How can a small protein grip a surface that mixes greasy side chains with exposed backbone? The first call for nonpolar cover, the second for well-aligned hydrogen bonds. That is the problem posed by this site on a clan AA aspartic protease from Sulfolobaceae.

Target sequence: MRIRAKINDLEDWFTIDTGFSGEIMVNYEIFDKIPFPTFNAGFVCITENECYAAFGKISTLRILGNEINTVVLWIPQLDENLIGEGALIKLGLVINYKDLNVLDP

Our minibinder has 63 residues and meets the site with a strand and two helices.

Starting sequence: RMVFNLDPEAAVEDFKEYLSDMSLEKFKEEMEEILDLYRGYNEDVYEYVKEKLEEYYEERKKQ

The predicted pose of the binder on its target:
Amino acid sequence: MRIRAKINDLEDWFTIDTGFSGEIMVNYEIFDKIPFPTFNAGFVCITENECYAAFGKISTLRILGNEINTVVLWIPQLDENLIGEGALIKLGLVINYKDLNVLDP
Amino acid sequence: RMVFNLDPEAAVEDFKEYLSDMSLEKFKEEMEEILDLYRGYNEDVYEYVKEKLEEYYEERKKQ
Repeated sequence: MRIRAKINDLEDWFTIDTGFSGEIMVNYEIFDKIPFPTFNAGFVCITENECYAAFGKISTLRILGNEINTVVLWIPQLDENLIGEGALIKLGLVINYKDLNVLDP
Repeated sequence: RMVFNLDPEAAVEDFKEYLSDMSLEKFKEEMEEILDLYRGYNEDVYEYVKEKLEEYYEERKKQ
């Protein structure tokens, strides 16, 4: 399931991934263009023993008419646009599996 | 399943390095921008980053 979201001034398709515990992950193309210094945000573990460095920038995130500031992640080994469980919780968004969309109730 | 583990201590060290070459005026301006944007993320992390960056700012003022 994919939706449109905007990071800073860039709009792209993002995959909804409730298995990702963070808020937002972006590919390098989006990450590079965010006007913020890169910092070490921590790490993402895909198994108990397989973890990758996560780099961060602070940026605006716009989804479904909502706007928040968030730590945007880039993990070079994954290099994907994902909206995680953290963003869904923070924004109070609902996944509608009947119609296969995301709602702001 | 992908579990993100936030490391605010590592982030602060990068912020300190970023700020280290700035004048006190620019330092304060950039620090306030970082804290303002970070405030929207997570309150506990914001308070930690704020404490550490303000401590560093005060150290710079003594130089």

Every structure and outcome here is computed, judged at the predicted interface rather than measured. Each candidate is made from, and compared with, the best design so far, which we call the reference.

Q: Binder M2 makes backbone hydrogen bonds with target G19 and S21 and rests on target F20, V44 and I46. Binder L37 lies against target F36 and I58, and binder G40 grazes target N69. Could you tell me whether M2S+L37I+G40N is likely to hurt the interaction?

A: Yes, it is predicted to hurt, so the reference stays. No reliable pose emerges to explain why, though serine plausibly gives up methionine's nonpolar cover.

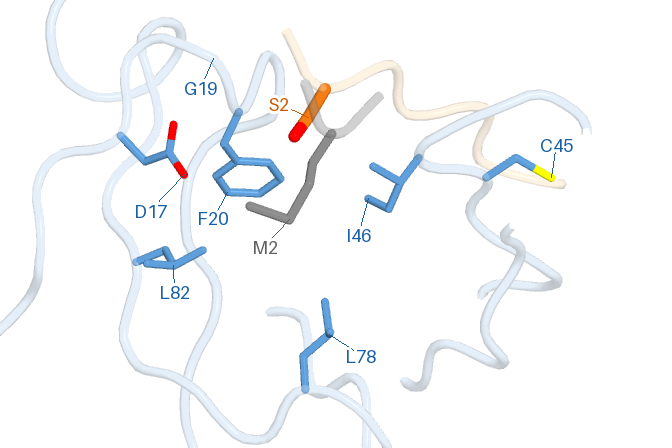
M2S near target F20, I46 and L82, with the old side chain gray, the new one orange and target residues blue. Only one of the repeated predictions is pictured each time, with dashes for its possible hydrogen bonds; the text counts only contacts that most of the models share.

Q: Binder M2 covers the patch around target F20, binder V3 pairs with the backbone of target C45, and binder A11 touches target F39. Would M2Y+V3I+A11S compromise the hold?

A: Unlikely; the modelled hold is about the same, and we keep the reference. The strand's bonds persist, tyrosine also reaches target L78 and L82, and serine trades target F39 for a bond to the target's N40 backbone. Gains and losses may cancel.

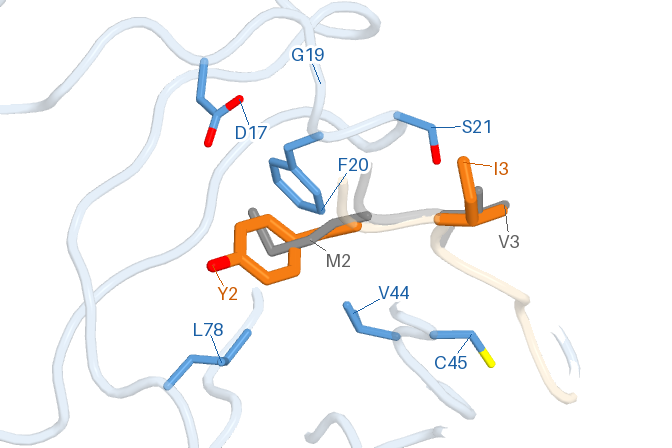
M2Y+V3I beside target F20, V44, C45 and L78.

Q: Binder L37, in the second helix, leans on target F36 and I58. Does L37A retain, exceed or fall short of the reference's predicted binding?

A: It far exceeds it in the prediction and becomes the reference. Alanine sits against target I58, N69 and T70, and its backbone bonds to target K90. Binder D36 gains a bond to target N69 and binder Y18 reaches target F36, although binder Y38 and Y41 lose some packing. The smaller side chain probably lets the helix settle closer.

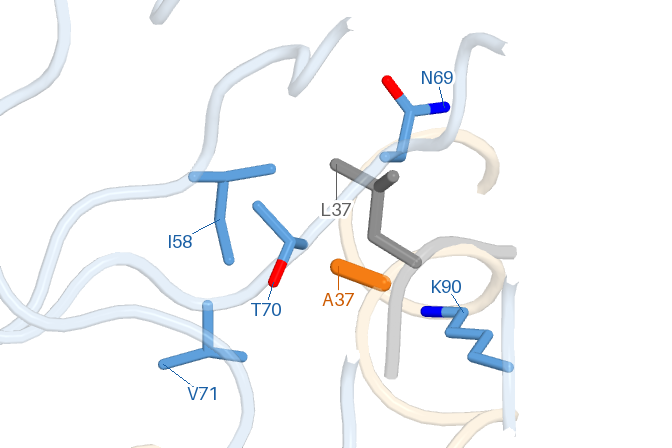
L37A among target I58, N69, T70 and K90, with the old binder laid onto the new pose.

Q: Binder L6, on the strand, only brushes target A41 and G42. Should L6F go into affinity maturation?

A: Yes; it boosts predicted binding and is carried forward. Phenylalanine itself still hardly touches, but binder F4 now reaches target G42 and A54, and binder A11 forms a backbone bond with target N40. The benefit seems indirect.

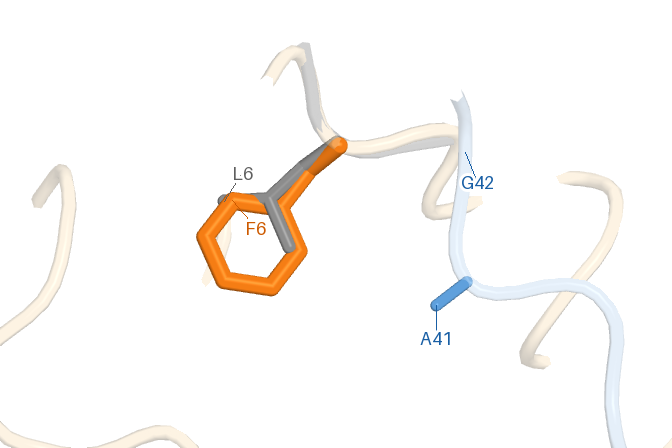
L6F beside target A41 and G42.

Q: Binder N5 pairs with and rests on target F43. Binder A37 nestles against target I58, N69 and T70, and its backbone, like that of binder R39, bonds to target K90. Is N5T+A37Q+R39K likely to hurt?

A: Yes, the predicted harm is large, and we discard it. Threonine preserves its position's contacts, but glutamine keeps only a bond to the target's T70 backbone, and both links to target K90 vanish. Glutamine's bulk may push the helix away, though it is not tested alone.

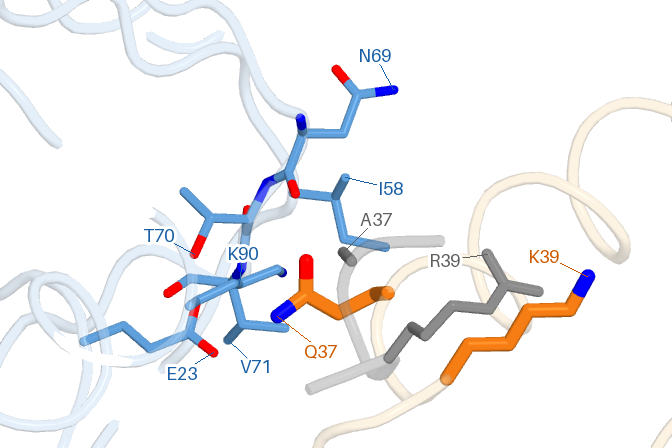
A37Q+R39K near target I58, N69, T70 and K90.

Q: Binder F4 bonds through its backbone to target S21 and contacts target G22, A41, G42, V44, A54 and L73. Would F4V loosen the hold?

A: Unlikely; the computed hold is about level, and the reference stands. Valine keeps the bond and touches target F20 and L73, while binder A11 loses its bond to target N40. A large ring appears dispensable here.

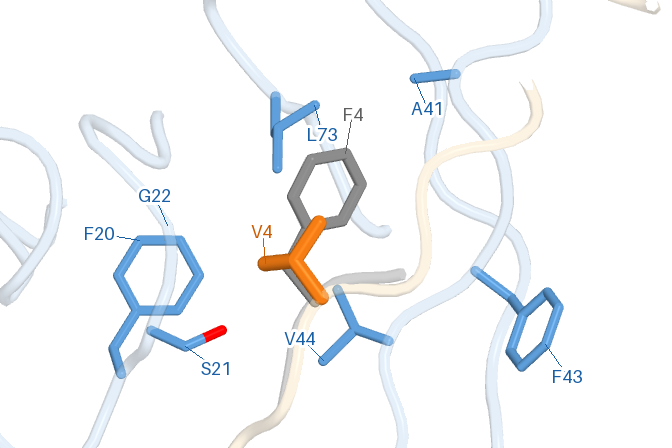
F4V among target F20, S21, V44 and L73.

Q: Binder A11, in the first helix, touches target F39 and shares a backbone bond with target N40. Does A11V match, beat or trail the reference?

A: It trails in predicted binding and is dropped. Valine touches target F39 and A41, and binder D14 gains a bond to target N40, but binder F4 leaves target A54 and binder A10 leaves target N40. The added nonpolar bulk may unseat its neighbours.

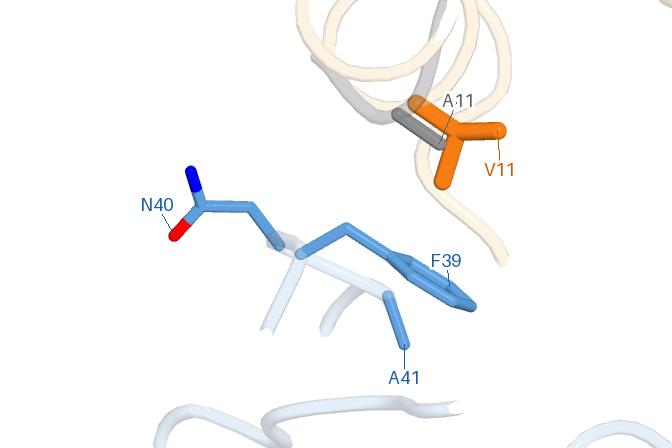
A11V beside target F39, N40 and A41.

Q: Binder R1 skims target G19, C45 and I46, binder A11 meets target F39 and N40, and the backbone of binder R39 bonds to target K90. Does R1K+A11T+R39N belong in the next round?

A: Yes; modelled binding improves, making this the reference. Binder positions 1 and 39 keep their contacts. Threonine touches target F39 and bonds to the target's N40 backbone. Its hydroxyl may suit this spot better than valine's methyl, but no replacement can claim the credit alone.

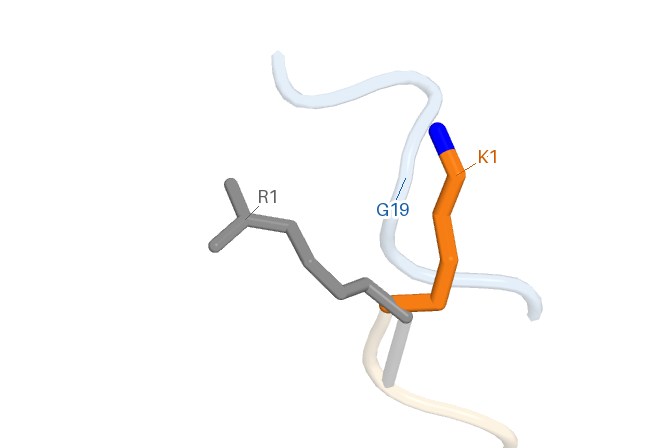
R1K near target G19.

Q: Binder F4 lies against target residues including V44 and L73, binder D7 pairs with the backbone of target A41, and binder G40 grazes target K90. Would you expect F4Y+D7T+G40Y to hurt?

A: Yes, the predicted interaction weakens, so we move on without it. Binder Y4 bonds to the target's A41 backbone, and binder Y40 rests on target K90. Binder T7 engages target N40, G42 and F43 but loses the original pairing. These contacts do not clearly explain the decline.

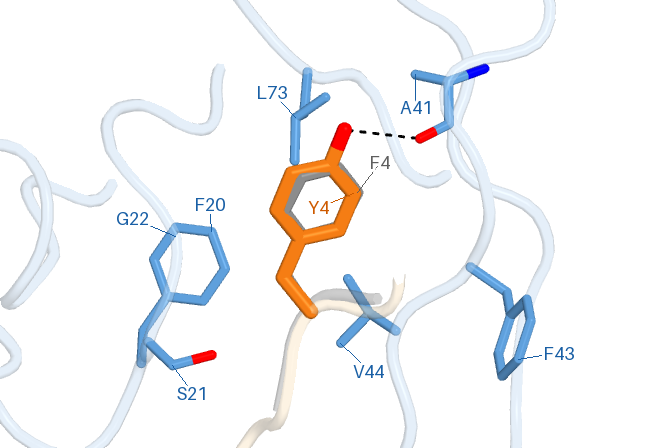
F4Y among target G22, A41, V44 and L73.

Q: Binder F4 covers target V44 and L73, binder E30 scarcely reaches target F36, and binder A37 fits against target I58, N69 and T70. Would F4K+E30D+A37L compromise the hold?

A: Yes, severely in the prediction, and the reference stays. With no trustworthy pose, we can only infer that lysine brings charge into a greasy patch while leucine undoes the earlier gain from alanine.

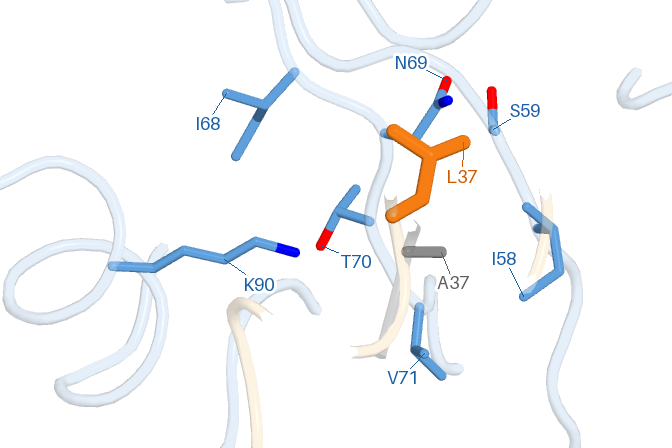
A37L near target I58, N69 and T70, with the candidate laid onto the earlier design's pose.

Q: Binder F4 still covers target V44 and L73, and binder E33 bonds to target N69. Binder Y41 bonds to the target's S21 backbone and touches target E23 and G86. Does F4V+E33I+Y41G retain, exceed or fall short of the reference's modelled binding?

A: It is predicted to exceed it, and all three replacements are carried forward. Valine touches target F20 and L73, while isoleucine merely brushes target I58 and N69, and glycine target E23. The contacts do not explain the gain. Since F4V alone was neutral earlier, the other replacements or the combination probably matter.

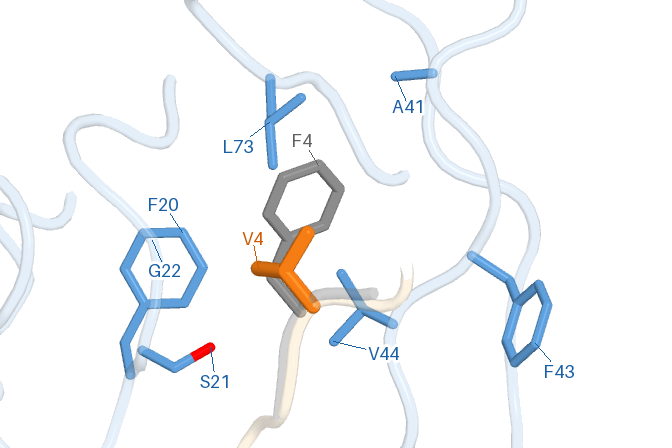
F4V beside target F20, S21 and L73.

Q: Binder F6 makes only glancing contact with target A41 and G42. Should F6Y go into affinity maturation?

A: It is optional; predicted binding seems unaffected, and we keep phenylalanine. Tyrosine also grazes target G22, and binder V4 reaches target V44, but the hydroxyl apparently finds no partner on the target.

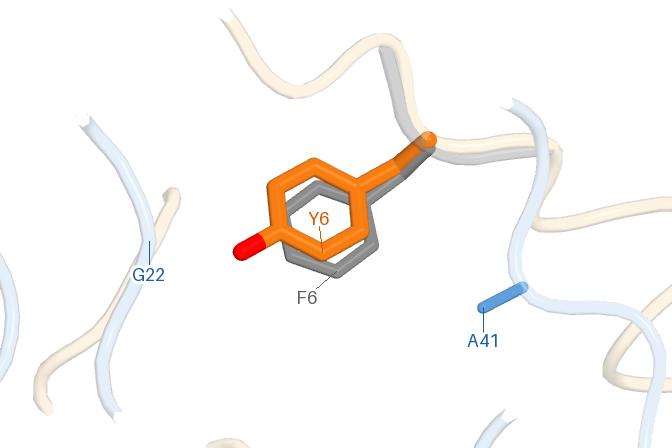
F6Y near target G22 and A41.

Q: Binder M2 covers target F20, V44, I46 and L82, binder V3 pairs with target C45, and binder Y38 touches target V71. Could you say whether M2Y+V3Y+Y38W is likely to hurt?

A: Yes, computed binding falls, and the reference stands. Binder Y2 adds target L78 and a bond to target E80, and tryptophan adds target F39, yet binder N5 stops resting on target F43. Together, the larger rings may disturb the strand's fit.

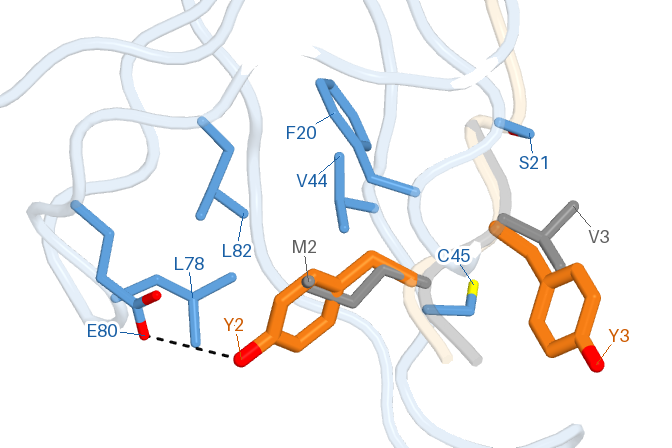
M2Y+V3Y among target F20, C45, L78 and E80.

Q: Binder V4 contacts target F20 and L73, with a backbone bond to target S21. Would V4L weaken the grip?

A: Unlikely; the predicted grip is much the same, so valine stays. Leucine exchanges target F20 for V44, and binder D7 loses its pairing with target A41. This position seems to accept several nonpolar sizes.

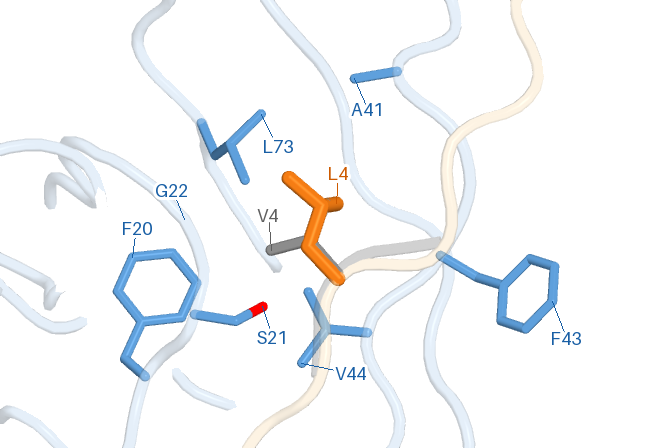
V4L among target F20, V44 and L73.

Q: Binder I33 skims target I58 and N69, binder I34 touches target F36, and binder A37 sits against target I58, N69 and T70. Does I33M+I34F+A37S match, beat or trail the reference?

A: It trails in modelled binding and is set aside. Serine keeps alanine's contacts, and both methionine and phenylalanine now press on target I58. Crowding or a partly buried hydroxyl could be responsible; the contacts do not settle it.

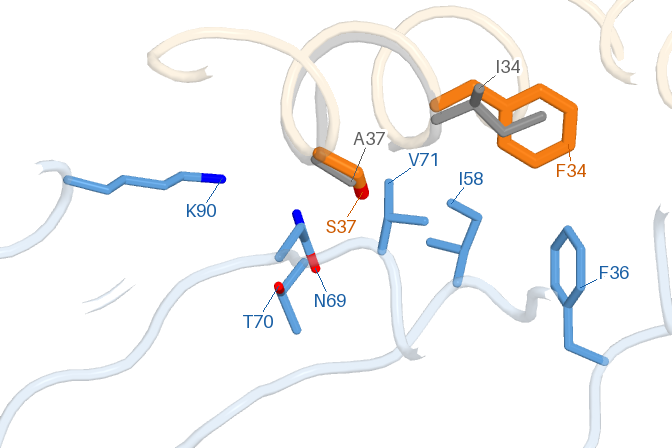
I34F+A37S near target F36, I58, N69 and T70.

Q: Binder F15 lies against target F36 and F39. Binder E30 just reaches target F36, and binder I33 grazes target I58 and N69. Should F15R+E30K+I33Q go forward?

A: No; it greatly undermines predicted binding, and no dependable pose emerges. Putting charged arginine against two aromatic rings is a plausible cause, though the other replacements may contribute.

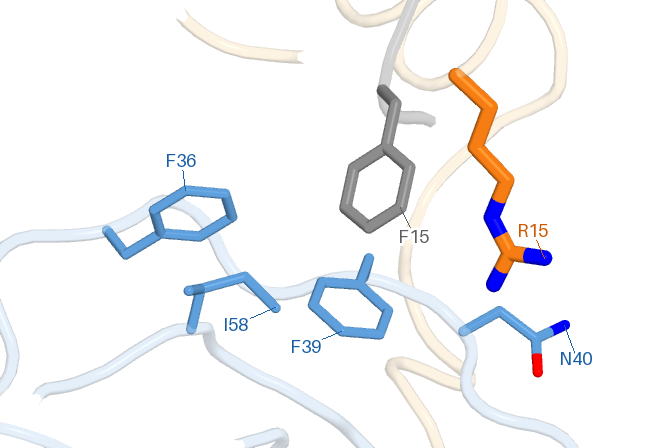
F15R near target F36 and F39, with the candidate laid onto the earlier design's pose.

Q: Binder D14, in the first helix, touches target F39 and bonds to the target's N40 backbone. Is D14P likely to hurt the interaction?

A: Yes, it is predicted to, so aspartate stays. Proline still touches target F39, and binder F15 gains target I58, but the hydrogen bond is gone. That loss, perhaps with proline's strain on the helix, is the likely cost.

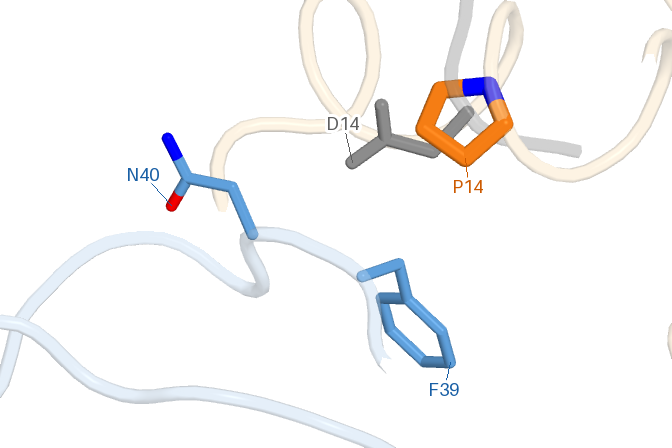
D14P beside target F39 and N40.

Q: Binder F6 brushes target A41 and G42, binder D7 pairs with target A41, and binder D14 engages target F39 and N40. Would F6I+D7E+D14G compromise the hold?

A: Yes, the modelled hold is far weaker, and we keep the reference. Isoleucine only grazes target A41, glutamate trades the backbone pairing for contact with target G42 and F43, and glycine has no stable contact. Removing binder D14 again looks costly, though it need not explain the whole loss.

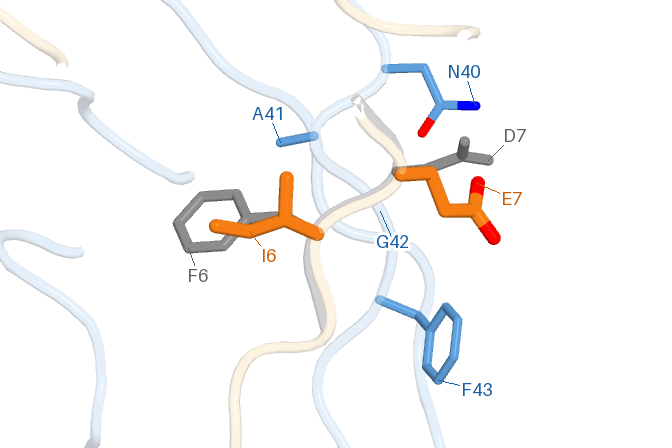
F6I+D7E near target N40, A41, G42 and F43.

Q: Binder D7, in the loop after the strand, pairs with the backbone of target A41. Does D7H retain, exceed or fall short of the reference's predicted binding?

A: It is expected to retain it, and the reference is unchanged. Histidine makes the same pairing, probably because that bond needs only main-chain atoms.

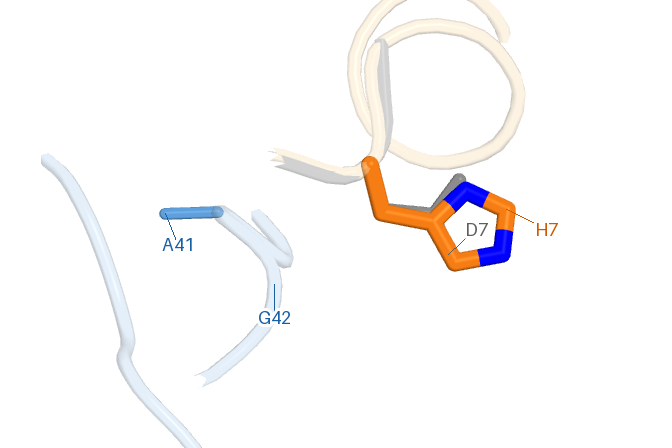
D7H beside target A41 and G42.

The best design overall therefore carries R1K+F4V+L6F+A11T+E33I+L37A+R39N+Y41G. Its interface is confidently modelled, and its predicted binding is far better than that of the starting design.

Final sequence: KMVVNFDPEATVEDFKEYLSDMSLEKFKEEMEIILDAYNGGNEDVYEYVKEKLEEYYEERKKQ

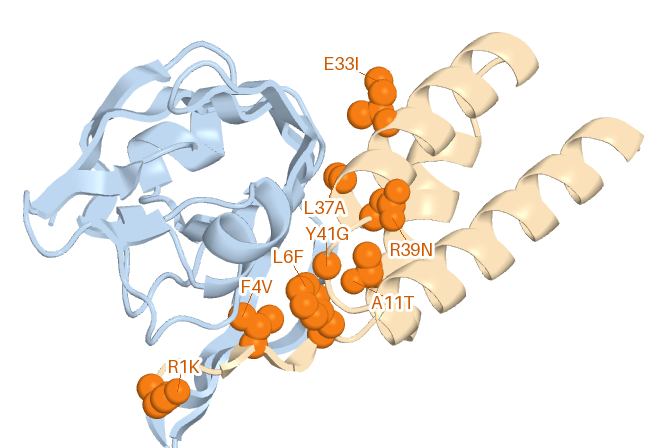
The final complex, with the target pale blue, the binder pale orange and side chains that differ from the start as orange spheres.

So what does this target want? The predictions favor an extended segment in which binder positions 2, 3, 4, 5 and 7 offer backbone bonds to target G19, S21, C45, F43 and A41. Methionine at binder position 2 covers the greasy patch around target F20, and position 4 accepts valine, leucine or phenylalanine. At binder position 6, an aromatic ring is favored over leucine, apparently indirectly.

Along the binder's first helix, the predictions favor T11 and D14 bonding to the target's N40 backbone, with binder F15 and Y18 covering target F36, P37 and F39. On the second helix, the clearest preference is alanine at binder position 37, close against target I58, N69 and T70, supported by nonpolar contacts from binder I34 and Y38 and a hydrogen bond from binder D36.

They disfavor bulk at binder position 37, valine at 11 and removal of the aspartate at 14. Positive charge at binder positions 4 and 15 and serine at 2 also look risky, although these appear only in combinations. Extra contact alone is a poor guide, since several candidates touch more of the target and are still predicted to bind less well.